# Refining a nanobody against a putative pterin-4-alpha-carbinolamine dehydratase

The target was a putative pterin-4-alpha-carbinolamine dehydratase from the Terrabacteria group, possibly one domain of the full protein. The binding site was a largely helical surface combining hydrophobic and charged side chains, with loops at its edges.

Target sequence: MSDLSREQCVKPQKGMPPLSGNEVDNLLPLAEGWLVIDSEEVPKLQKTFRFKRYKDALDFVVAVGWAADEQDHHPKITIEYGKVTVEWWTHVINGLHRNDFIMAAKTDEIYRSREDTKPRIS

Starting nanobody: DVQLVESGGGLVQPGGSLRLSCAASESISGSVPMAWYRQGPGEQRELVAVIGEKGSTYYADSVKGRFTISRDNAKNMVYLLMSNLRPEDTAVYYCNRLFGSPWGQGTQVTVSS

Structure prediction before any mutation:
Amino acid sequence: MSDLSREQCVKPQKGMPPLSGNEVDNLLPLAEGWLVIDSEEVPKLQKTFRFKRYKDALDFVVAVGWAADEQDHHPKITIEYGKVTVEWWTHVINGLHRNDFIMAAKTDEIYRSREDTKPRIS
Amino acid sequence: DVQLVESGGGLVQPGGSLRLSCAASESISGSVPMAWYRQGPGEQRELVAVIGEKGSTYYADSVKGRFTISRDNAKNMVYLLMSNLRPEDTAVYYCNRLFGSPWGQGTQVTVSS
């Protein structure tokens, strides 16, 4: 089974077609909880992450930003009290690329690494 | 539930060097930036250095030029090489994923003549 979070983004070629519906359907199970949305006629991966404190949301945004800069592939991030919404897509092809699923997986790992809420024993 | 164990601290004279190690109980995910923090007596924990998956780094101004963060993904290790140590570097040093939890025990660094 592929672990997308361990992959590295590659520079997409301008003009190549975005992933097909079948290709997206094959990848989407590896990005649990991410949805494909159509925004301004561009398909994007979107997920909302919940936080109790605004500071924790800010920390998450910074960590995702670090990963994005290092991979040279950047998301739209919307921060609000209690939640952060992250959207990945590949601008030069106006759609989805394997990079977007790679970054979605890395985003999930970053969120998971911050999780203090474990099942309570008592 | 990755456990992170810090080691390599100790007593050192001003101007000395130490190499801190951070061992992860499982493979360190490349997707998450790793960091060293420190907490001096009566102080808040502060960020010291960050290293990204591909080796990008950040250093706090107070340690820039003296400290070097590195990682060895094959060994699940993160390191902090501290050179030209000063008394103000005295602290418990912690390794973690950038803004991650939980925290380990840390390793004490004491710089004193």
């Amino acid at each position: 089974m592929s672990d997308l979070s361990r992959e590295q983004c590659v520079k997409p070629q301008k003009g190549m077609p975005p992933l097909s519906g079948n290709e997206v359907d094959n990848l989407l199970p590896l990005a649990e909880g991410w949805l494909v949305i159509d925004s301004e006629e561009v398909p994007k991966l979107q997920k909302t992450f919940r936080f109790k404190r605004y500071k924790d949301a800010l920390d998450f945004v910074v960590a995702v930003g670090w990963a994005a800069d290092e991979q040279d592939h950047h998301p739209k991030i919307t921060i609000e009290y209690g939640k952060v919404t992250v959207e990945w897509w590949t601008h030069v092809i106006n759609g989805l690329h394997r990079n977007d699923f790679i970054m979605a997986a890395k985003t999930d790992e970053i969120y998971r690494s911050r999780e203090d809420t474990k099942p309570r024993i008592s | 539930d990755v456990q992170l164990v810090e080691s390599g601290g100790g007593l050192v004279q001003p101007g000395g060097s130490l190499r801190l190690s951070c061992a992860a109980s499982e493979s360190i995910s490349g997707s998450v930036p790793m960091a060293w923090y420190r907490q001096g007596p009566g102080e808040q924990r502060e960020l010291v250095a960050v290293i990204g998956e591909k080796g990008s780094t950040y250093y706090a101004d107070s340690v820039k030029g003296r400290f070097t963060i590195s990682r060895d993904n094959a060994k699940n290790m993160v390191y902090l090489l501290m050179s030209n140590l000063r008394p103000e570097d005295t602290a418990v040093y912690y390794c973690n994923r950038l803004f991650g939890s939980p925290w380990g025990q840390g390793t004490q660094v004491t710089v004193s003549s």

Residues were numbered sequentially along each chain, without an antibody numbering scheme. All structures and effects on binding came from computational prediction and scoring, and none was measured.

At the start, the nanobody's first binding loop, CDR1, lay against the target's Lys106 and Glu109. CDR2 met the target's Trp66 and Glu70, while CDR3 reached from its Asp59 to its Arg114. Each trial altered the running best and was compared with it.

## The helical face around the target's Trp66

Trial 1 changed Pro33 to Leu in CDR1, and predicted binding was stronger. The proline had only grazed the target's Ala63 and Trp66, whereas leucine packed against both. Its longer hydrophobic side chain probably filled space that the compact ring could not reach. Nearby, the binder's Val32 replaced Ser31 against the target's Lys106, and the binder's Glu53 came close to the like-charged Glu70 of the target. Leu33 was carried forward.

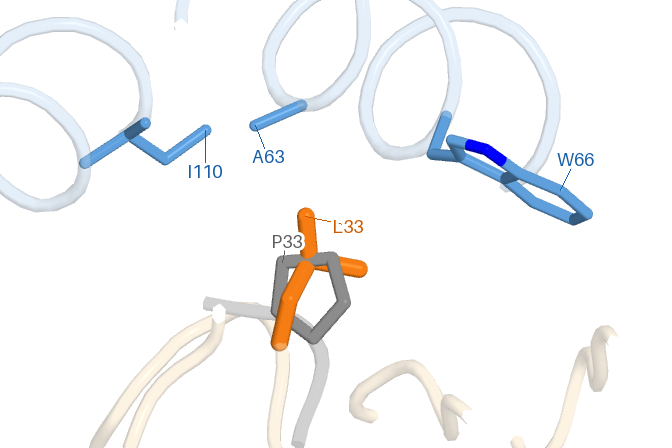
Pro33 to Leu beside the target's Ala63, Trp66 and Ile110, with the old side chain gray, the new one orange and target residues blue. Dashes in these pictures mark polar contacts in a single prediction; the description keeps to bonds found in a majority of the models.

In trial 2, Gly55 to Arg in CDR2 left predicted binding about the same. Both residues hydrogen-bonded to the target's Glu70 through their backbone, which needs no particular side chain. Arginine formed no salt bridge despite the nearby acid, and the running best kept glycine.

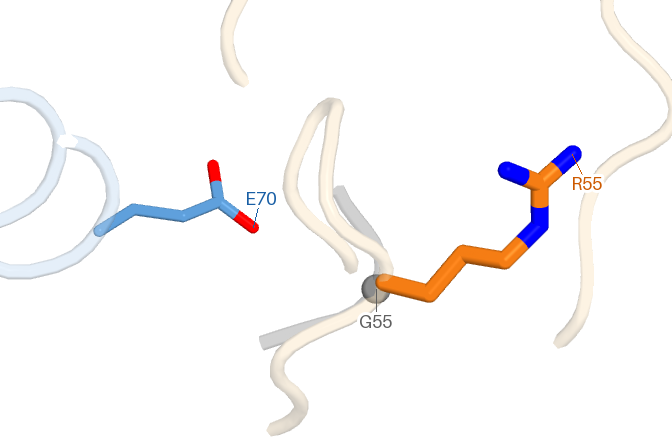
Gly55 to Arg beside the target's Glu70.

Trial 3 paired Gly52 to Pro in CDR2 with Gly100 to Tyr in CDR3, giving a far poorer predicted binder. The glycines had lightly touched the target's Glu70 and Ser113, respectively, but the variant could not be placed reliably. Glycine fits tight spaces and unusual backbone angles, so either replacement might have disrupted its loop. Both were discarded.

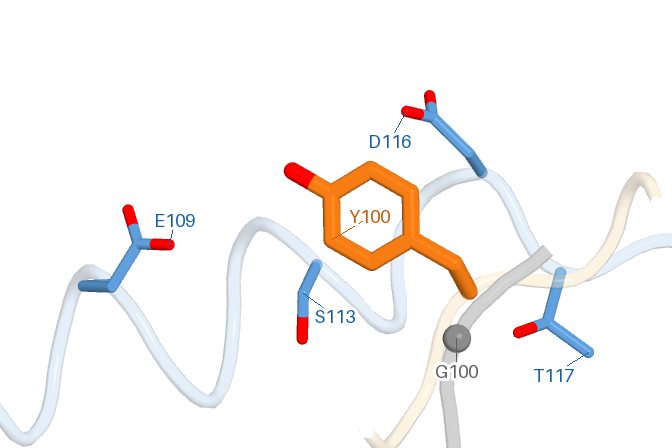
Gly100 to Tyr, laid onto the earlier design's pose, with the target's Glu109, Ser113, Asp116 and Thr117.

Trial 4 combined Tyr58 to Met in CDR2 with Leu98 to Tyr in CDR3 and was inferior by the score. Methionine still lay against the target's Trp66, but residue 98 moved from the target's Ala63 to its Val62. The whole pose shifted: the binder's Ser29 gained a hydrogen bond to the target's Glu109, while its Val32 and Lys54 lost their packing with the target's Lys106 and Gln8. The shift may have caused the decline, and the pair was dropped.

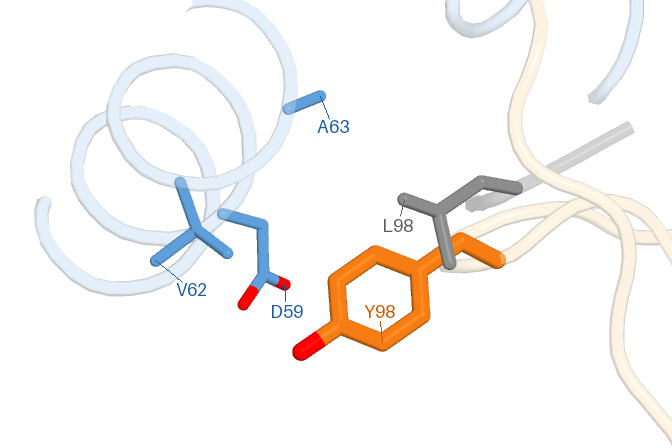
Leu98 to Tyr near the target's Asp59, Val62 and Ala63.

Tyr58 to Gly, in trial 5, was predicted to be harmless. Removing the ring left only a faint contact with the target's Trp66. Aromatic packing can look important in a model, yet this example apparently contributed little. With nothing gained, tyrosine stayed.

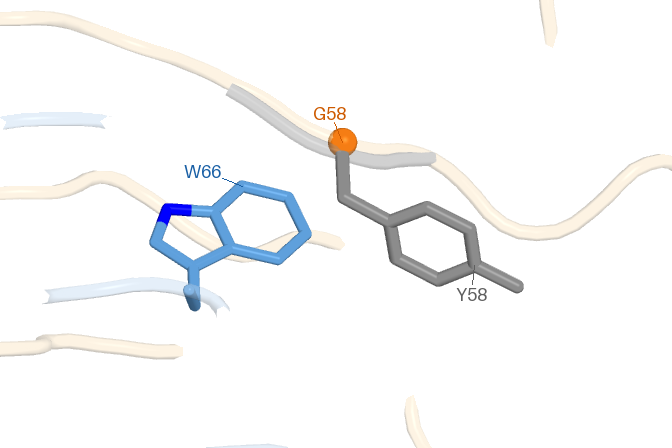
Tyr58 to Gly beside the target's Trp66.

## Between the target's Lys106, Glu70 and Ala63

Trial 6 changed Glu53 to Gln in CDR2 and was predicted to boost binding greatly. Glutamate had formed a salt bridge with the target's Lys106 and a hydrogen bond with its Gln8, but had also sat near its negatively charged Glu70. Glutamine kept the backbone hydrogen bond to Glu70 and hydrogen-bonded to Lys106 and to the backbone of the target's Ser5. The binder's Val32 also gained a backbone hydrogen bond to the target's Glu109. A neutral amide, able to donate and accept hydrogen bonds, probably relieved repulsion while still satisfying the lysine. Gln53 joined the running best.

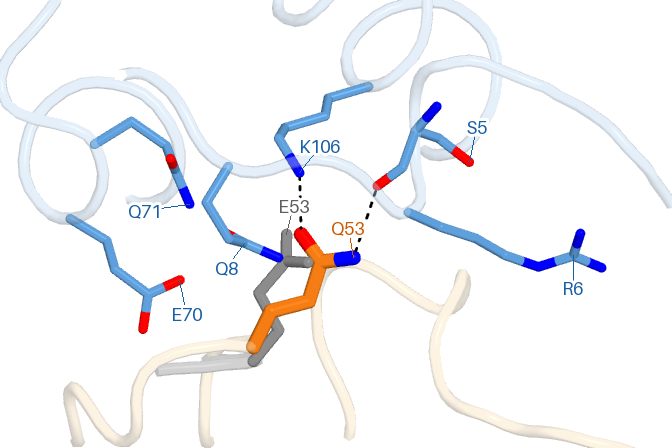
Glu53 to Gln among the target's Ser5, Arg6, Gln8, Glu70, Gln71 and Lys106.

In trial 7, Gly52 to Asn made predicted binding far weaker. Glycine's slight contact with the target's Glu70 gave way to a complex with no dependable pose. Even a modest side chain may have crowded the stretch of CDR2 that held this glutamate, so glycine was retained.

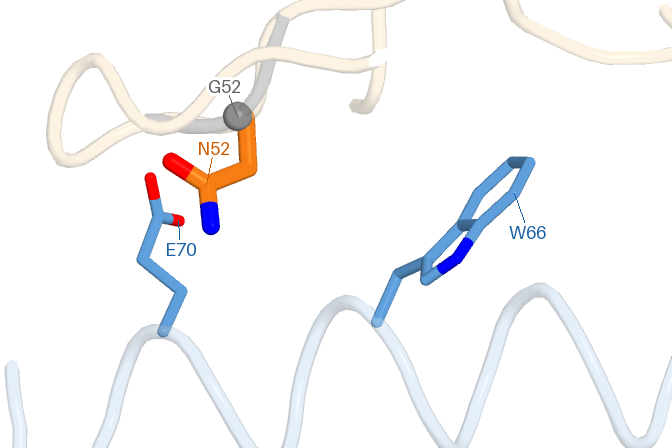
Gly52 to Asn, laid onto the earlier design's pose, with the target's Trp66 and Glu70.

Trial 8 tested Leu98 to Tyr alone, and the score was essentially unchanged. Like leucine, tyrosine rested against the target's Ala63 and Trp66, and the binder's Trp103 gained a hydrogen bond to the target's Glu115. The patch thus accepted either side chain. This suggested that tyrosine alone did not explain trial 4, although the background now included Gln53. Leucine remained.

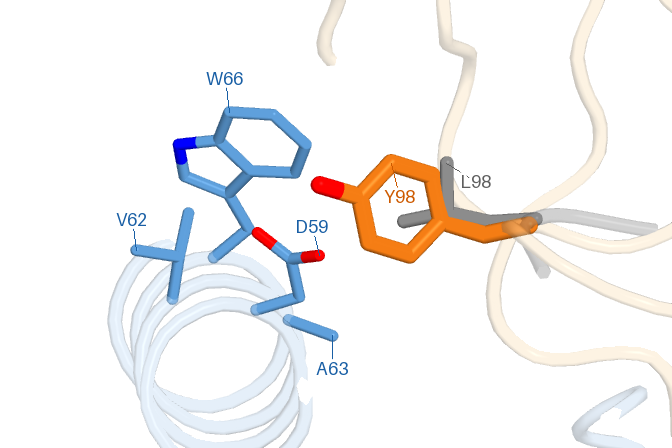
Leu98 to Tyr near the target's Asp59, Val62, Ala63 and Trp66.

Gly52 to Lys, in trial 9, was predicted to be very harmful. A positive charge might have seemed suited to the target's Glu70, which glycine just brushed, but no trustworthy pose emerged. Space or backbone shape probably mattered more than charge, and lysine was rejected.

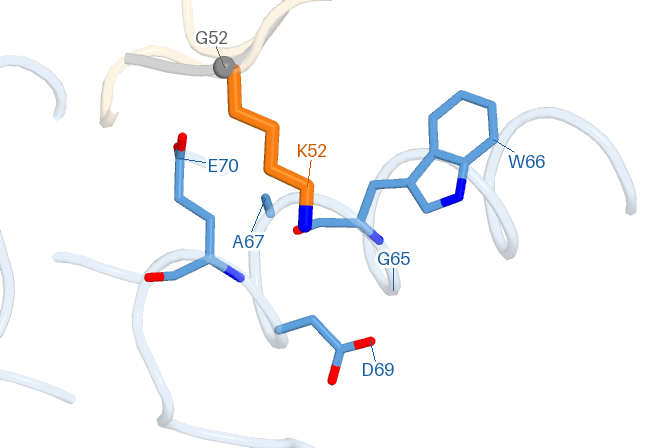
Gly52 to Lys, laid onto the earlier design's pose, with the target's Gly65, Trp66, Ala67, Asp69 and Glu70.

## CDR3 and CDR2 at the target's Ser113 and Glu70

Trial 10 made two CDR3 substitutions, Arg97 to His and Gly100 to Leu, and was far inferior by the score. Arginine had packed against the target's Ser113 and formed a salt bridge with its Asp116. Histidine, shorter and mostly uncharged, only skimmed the target's Glu109 and Ser113, while leucine made marginal contact with its Ser113 and Lys118. The binder's Leu47 gained packing with the target's Trp66. The lost salt bridge was a plausible cause, but added bulk at position 100 could not be excluded. Neither substitution was kept.

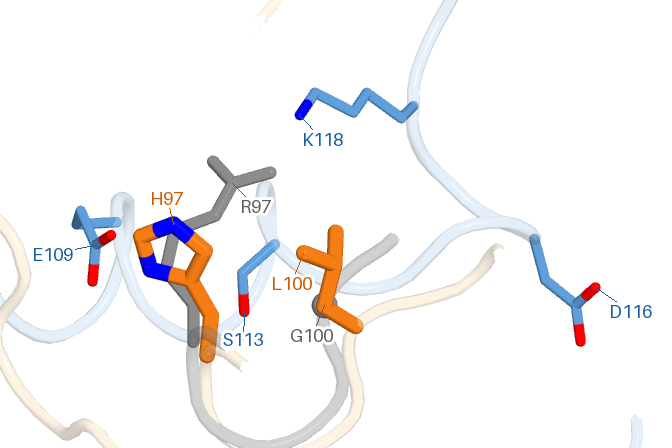
Arg97 to His and Gly100 to Leu near the target's Glu109, Ser113, Asp116 and Lys118.

With Ser56 to Tyr in CDR2, trial 11 gave a comparable predicted binder. Tyrosine lost serine's side-chain hydrogen bond to the target's Glu70 but preserved the backbone bond and the packing. As at position 55, the main chain seemed to supply what mattered. Serine stayed.

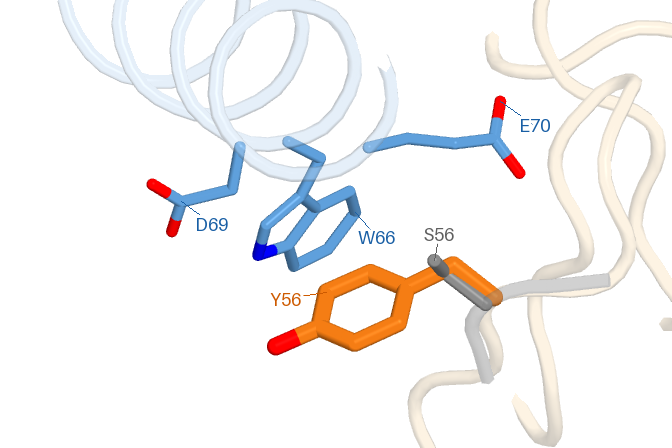
Ser56 to Tyr near the target's Trp66, Asp69 and Glu70.

Trial 12, Gly52 to Tyr, was predicted to diminish binding sharply. Where glycine had sat lightly against the target's Glu70, the aromatic ring left the nanobody without a credible placement. Amide, charged and aromatic replacements had now behaved alike, pointing to a need for glycine's size or flexibility. The running best was unchanged.

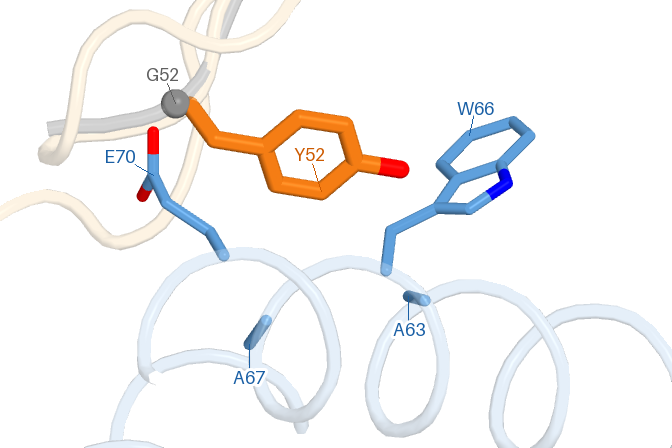
Gly52 to Tyr, laid onto the earlier design's pose, with the target's Ala63, Trp66, Ala67 and Glu70.

In trial 13, Ser101 to Met in CDR3 made little difference to predicted binding. Serine's packing with the target's Thr117 was exchanged for glancing contacts with its Ser113, Asp116 and Arg120. This polar edge apparently offered methionine no hydrophobic pocket, and it was not adopted.

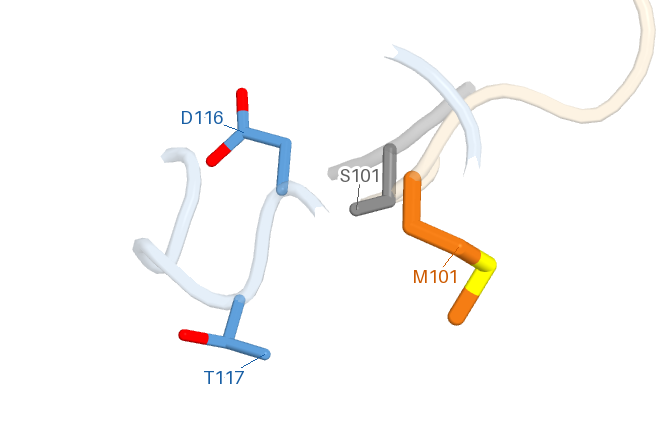
Ser101 to Met near the target's Asp116 and Thr117.

Trial 14 changed Gly100 to Asn and Ser101 to Asn, yielding a poorer predicted binder. Asn100 made a backbone-to-backbone hydrogen bond with the target's Ser113, and the binder's Arg97 gained a salt bridge with the target's Glu109. Asn101, however, lost serine's contact with the target's Thr117 and found no lasting partner. Met101 had given up that packing without penalty, so the contacts did not readily explain the decline. The pair was set aside.

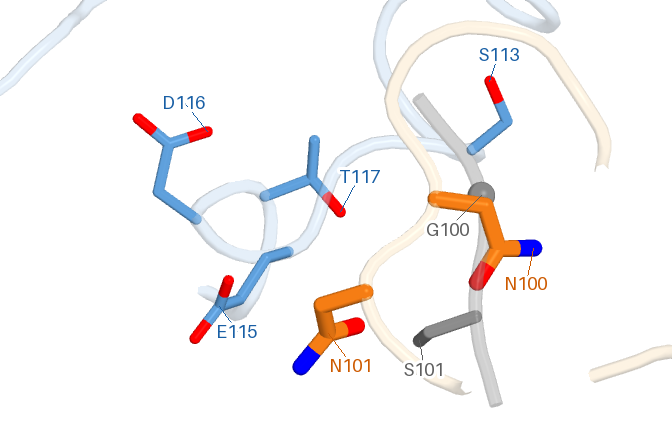
Gly100 to Asn and Ser101 to Asn near the target's Ser113, Glu115, Asp116 and Thr117.

## The target's N-terminal rim and neighboring helices

Ser31 to His in CDR1, in trial 15, was predicted to be neutral. Both residues made only slight contact with the target's Glu109, suggesting a peripheral position where a larger side chain had little to engage. Serine was retained.

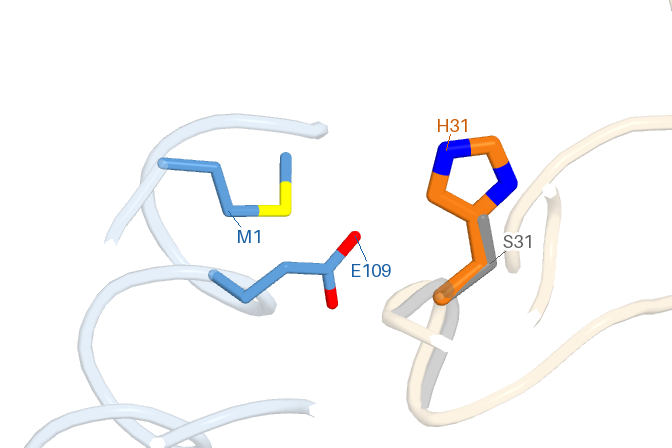
Ser31 to His near the target's Met1 and Glu109.

Trial 16 joined Ser29 to Ala in CDR1 with Tyr58 to Lys in CDR2 and was superior by the score. Alanine packed against the target's Arg6, which serine had scarcely reached. Lysine lost tyrosine's hydrogen bond to the backbone of the target's Trp66 but still lay against that residue, as its long hydrocarbon stem allows. The binder's Gly30 gained a backbone hydrogen bond to the target's Ser5, and its Ser101 bonded to the backbone of the target's Ser113 and Arg114, although its Leu33 lost packing with Trp66. Closer seating at both edges may have produced the gain. Neither substitution was tested alone, and both were carried forward.

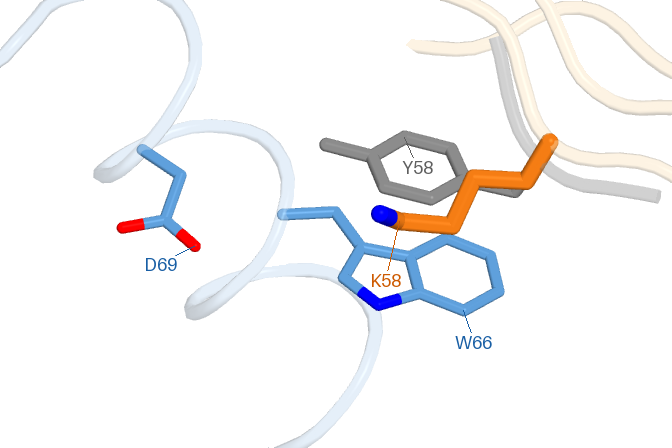
Tyr58 to Lys near the target's Trp66 and Asp69.

In trial 17, Ala29 to Val together with Arg97 to Lys made predicted binding weaker. Valine lost alanine's contact with the target's Arg6. Lysine stayed against the target's Ser113, but its salt bridge went to the target's Asp116, whereas arginine's had gone to Glu109. The binder's Gly30 switched its hydrogen bond from the target's Ser5 to Arg6, and its Ser101 lost the bond to the target's Arg114. Preserving the charge at position 97 had not preserved this network, though either substitution could have disturbed it. Both were dropped.

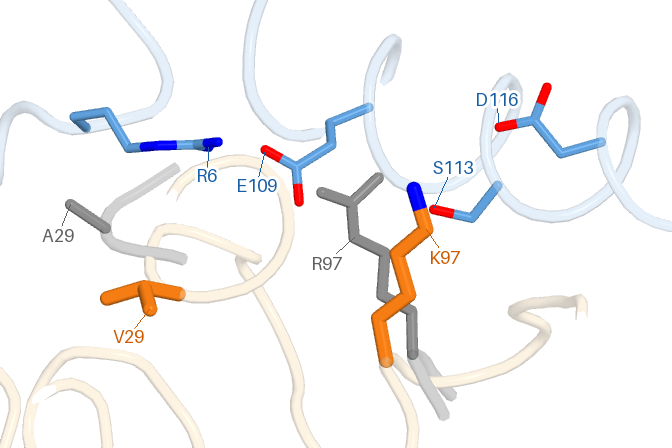
Arg97 to Lys and Ala29 to Val with the target's Arg6, Glu109, Ser113 and Asp116.

Trial 18 repeated Gly52 to Tyr on the updated running best, and it was again predicted to be severely harmful. Glycine's light touch on the target's Glu70 was once more replaced by an uncertain pose. The changes elsewhere had evidently not made tyrosine acceptable, and glycine stayed.

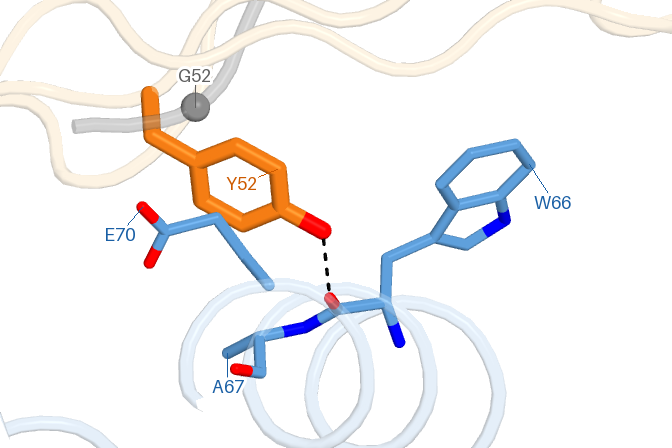
Gly52 to Tyr with the target's Trp66, Ala67 and Glu70.

## What the target wants from a binder

The overall best design came from trial 16 and carried Ser29 to Ala, Pro33 to Leu, Glu53 to Gln and Tyr58 to Lys. It was a far better predicted binder than the starting nanobody, with a confidently modelled interface.

Final nanobody: DVQLVESGGGLVQPGGSLRLSCAASESIAGSVLMAWYRQGPGEQRELVAVIGQKGSTKYADSVKGRFTISRDNAKNMVYLLMSNLRPEDTAVYYCNRLFGSPWGQGTQVTVSS

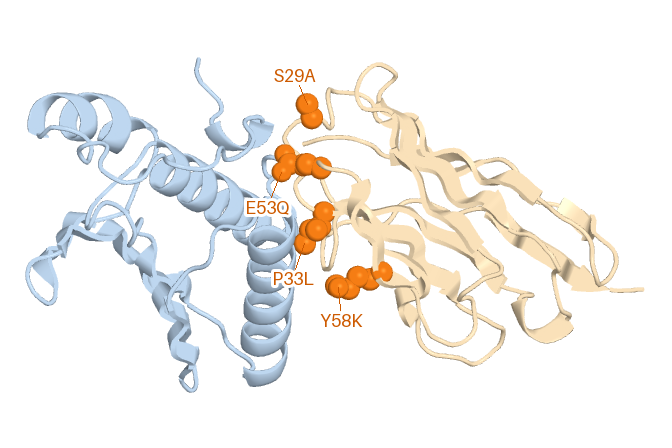
The final complex, with the target pale blue, the binder pale orange and side chains that differ from the start as orange spheres.

The predictions favored hydrophobic cover over the target's Ala63 and Trp66. Leucine outperformed proline at binder position 33, and either leucine or tyrosine served at 98. The binder's Val50 and Phe99 completed this cover, and its Val32 lay against the target's Lys106, Glu109 and Ile110, though these three binder residues were never varied.

Around the target's Glu70, the predictions favored backbone hydrogen bonds from binder residues 53 to 56, with glycine at 52 and neutral glutamine at 53. Binder positions 31, 55, 56, 58 and 101 tolerated the single substitutions tried, without benefit. Ala29 and Lys58 were favored as a pair. Arg97, facing the target's Glu109 and Asp116, and Gly100 appeared worth keeping, although each was only replaced alongside another residue.

Above all, the predictions argued against adding a side chain at binder position 52 or placing a negative charge at 53, beside the target's Glu70.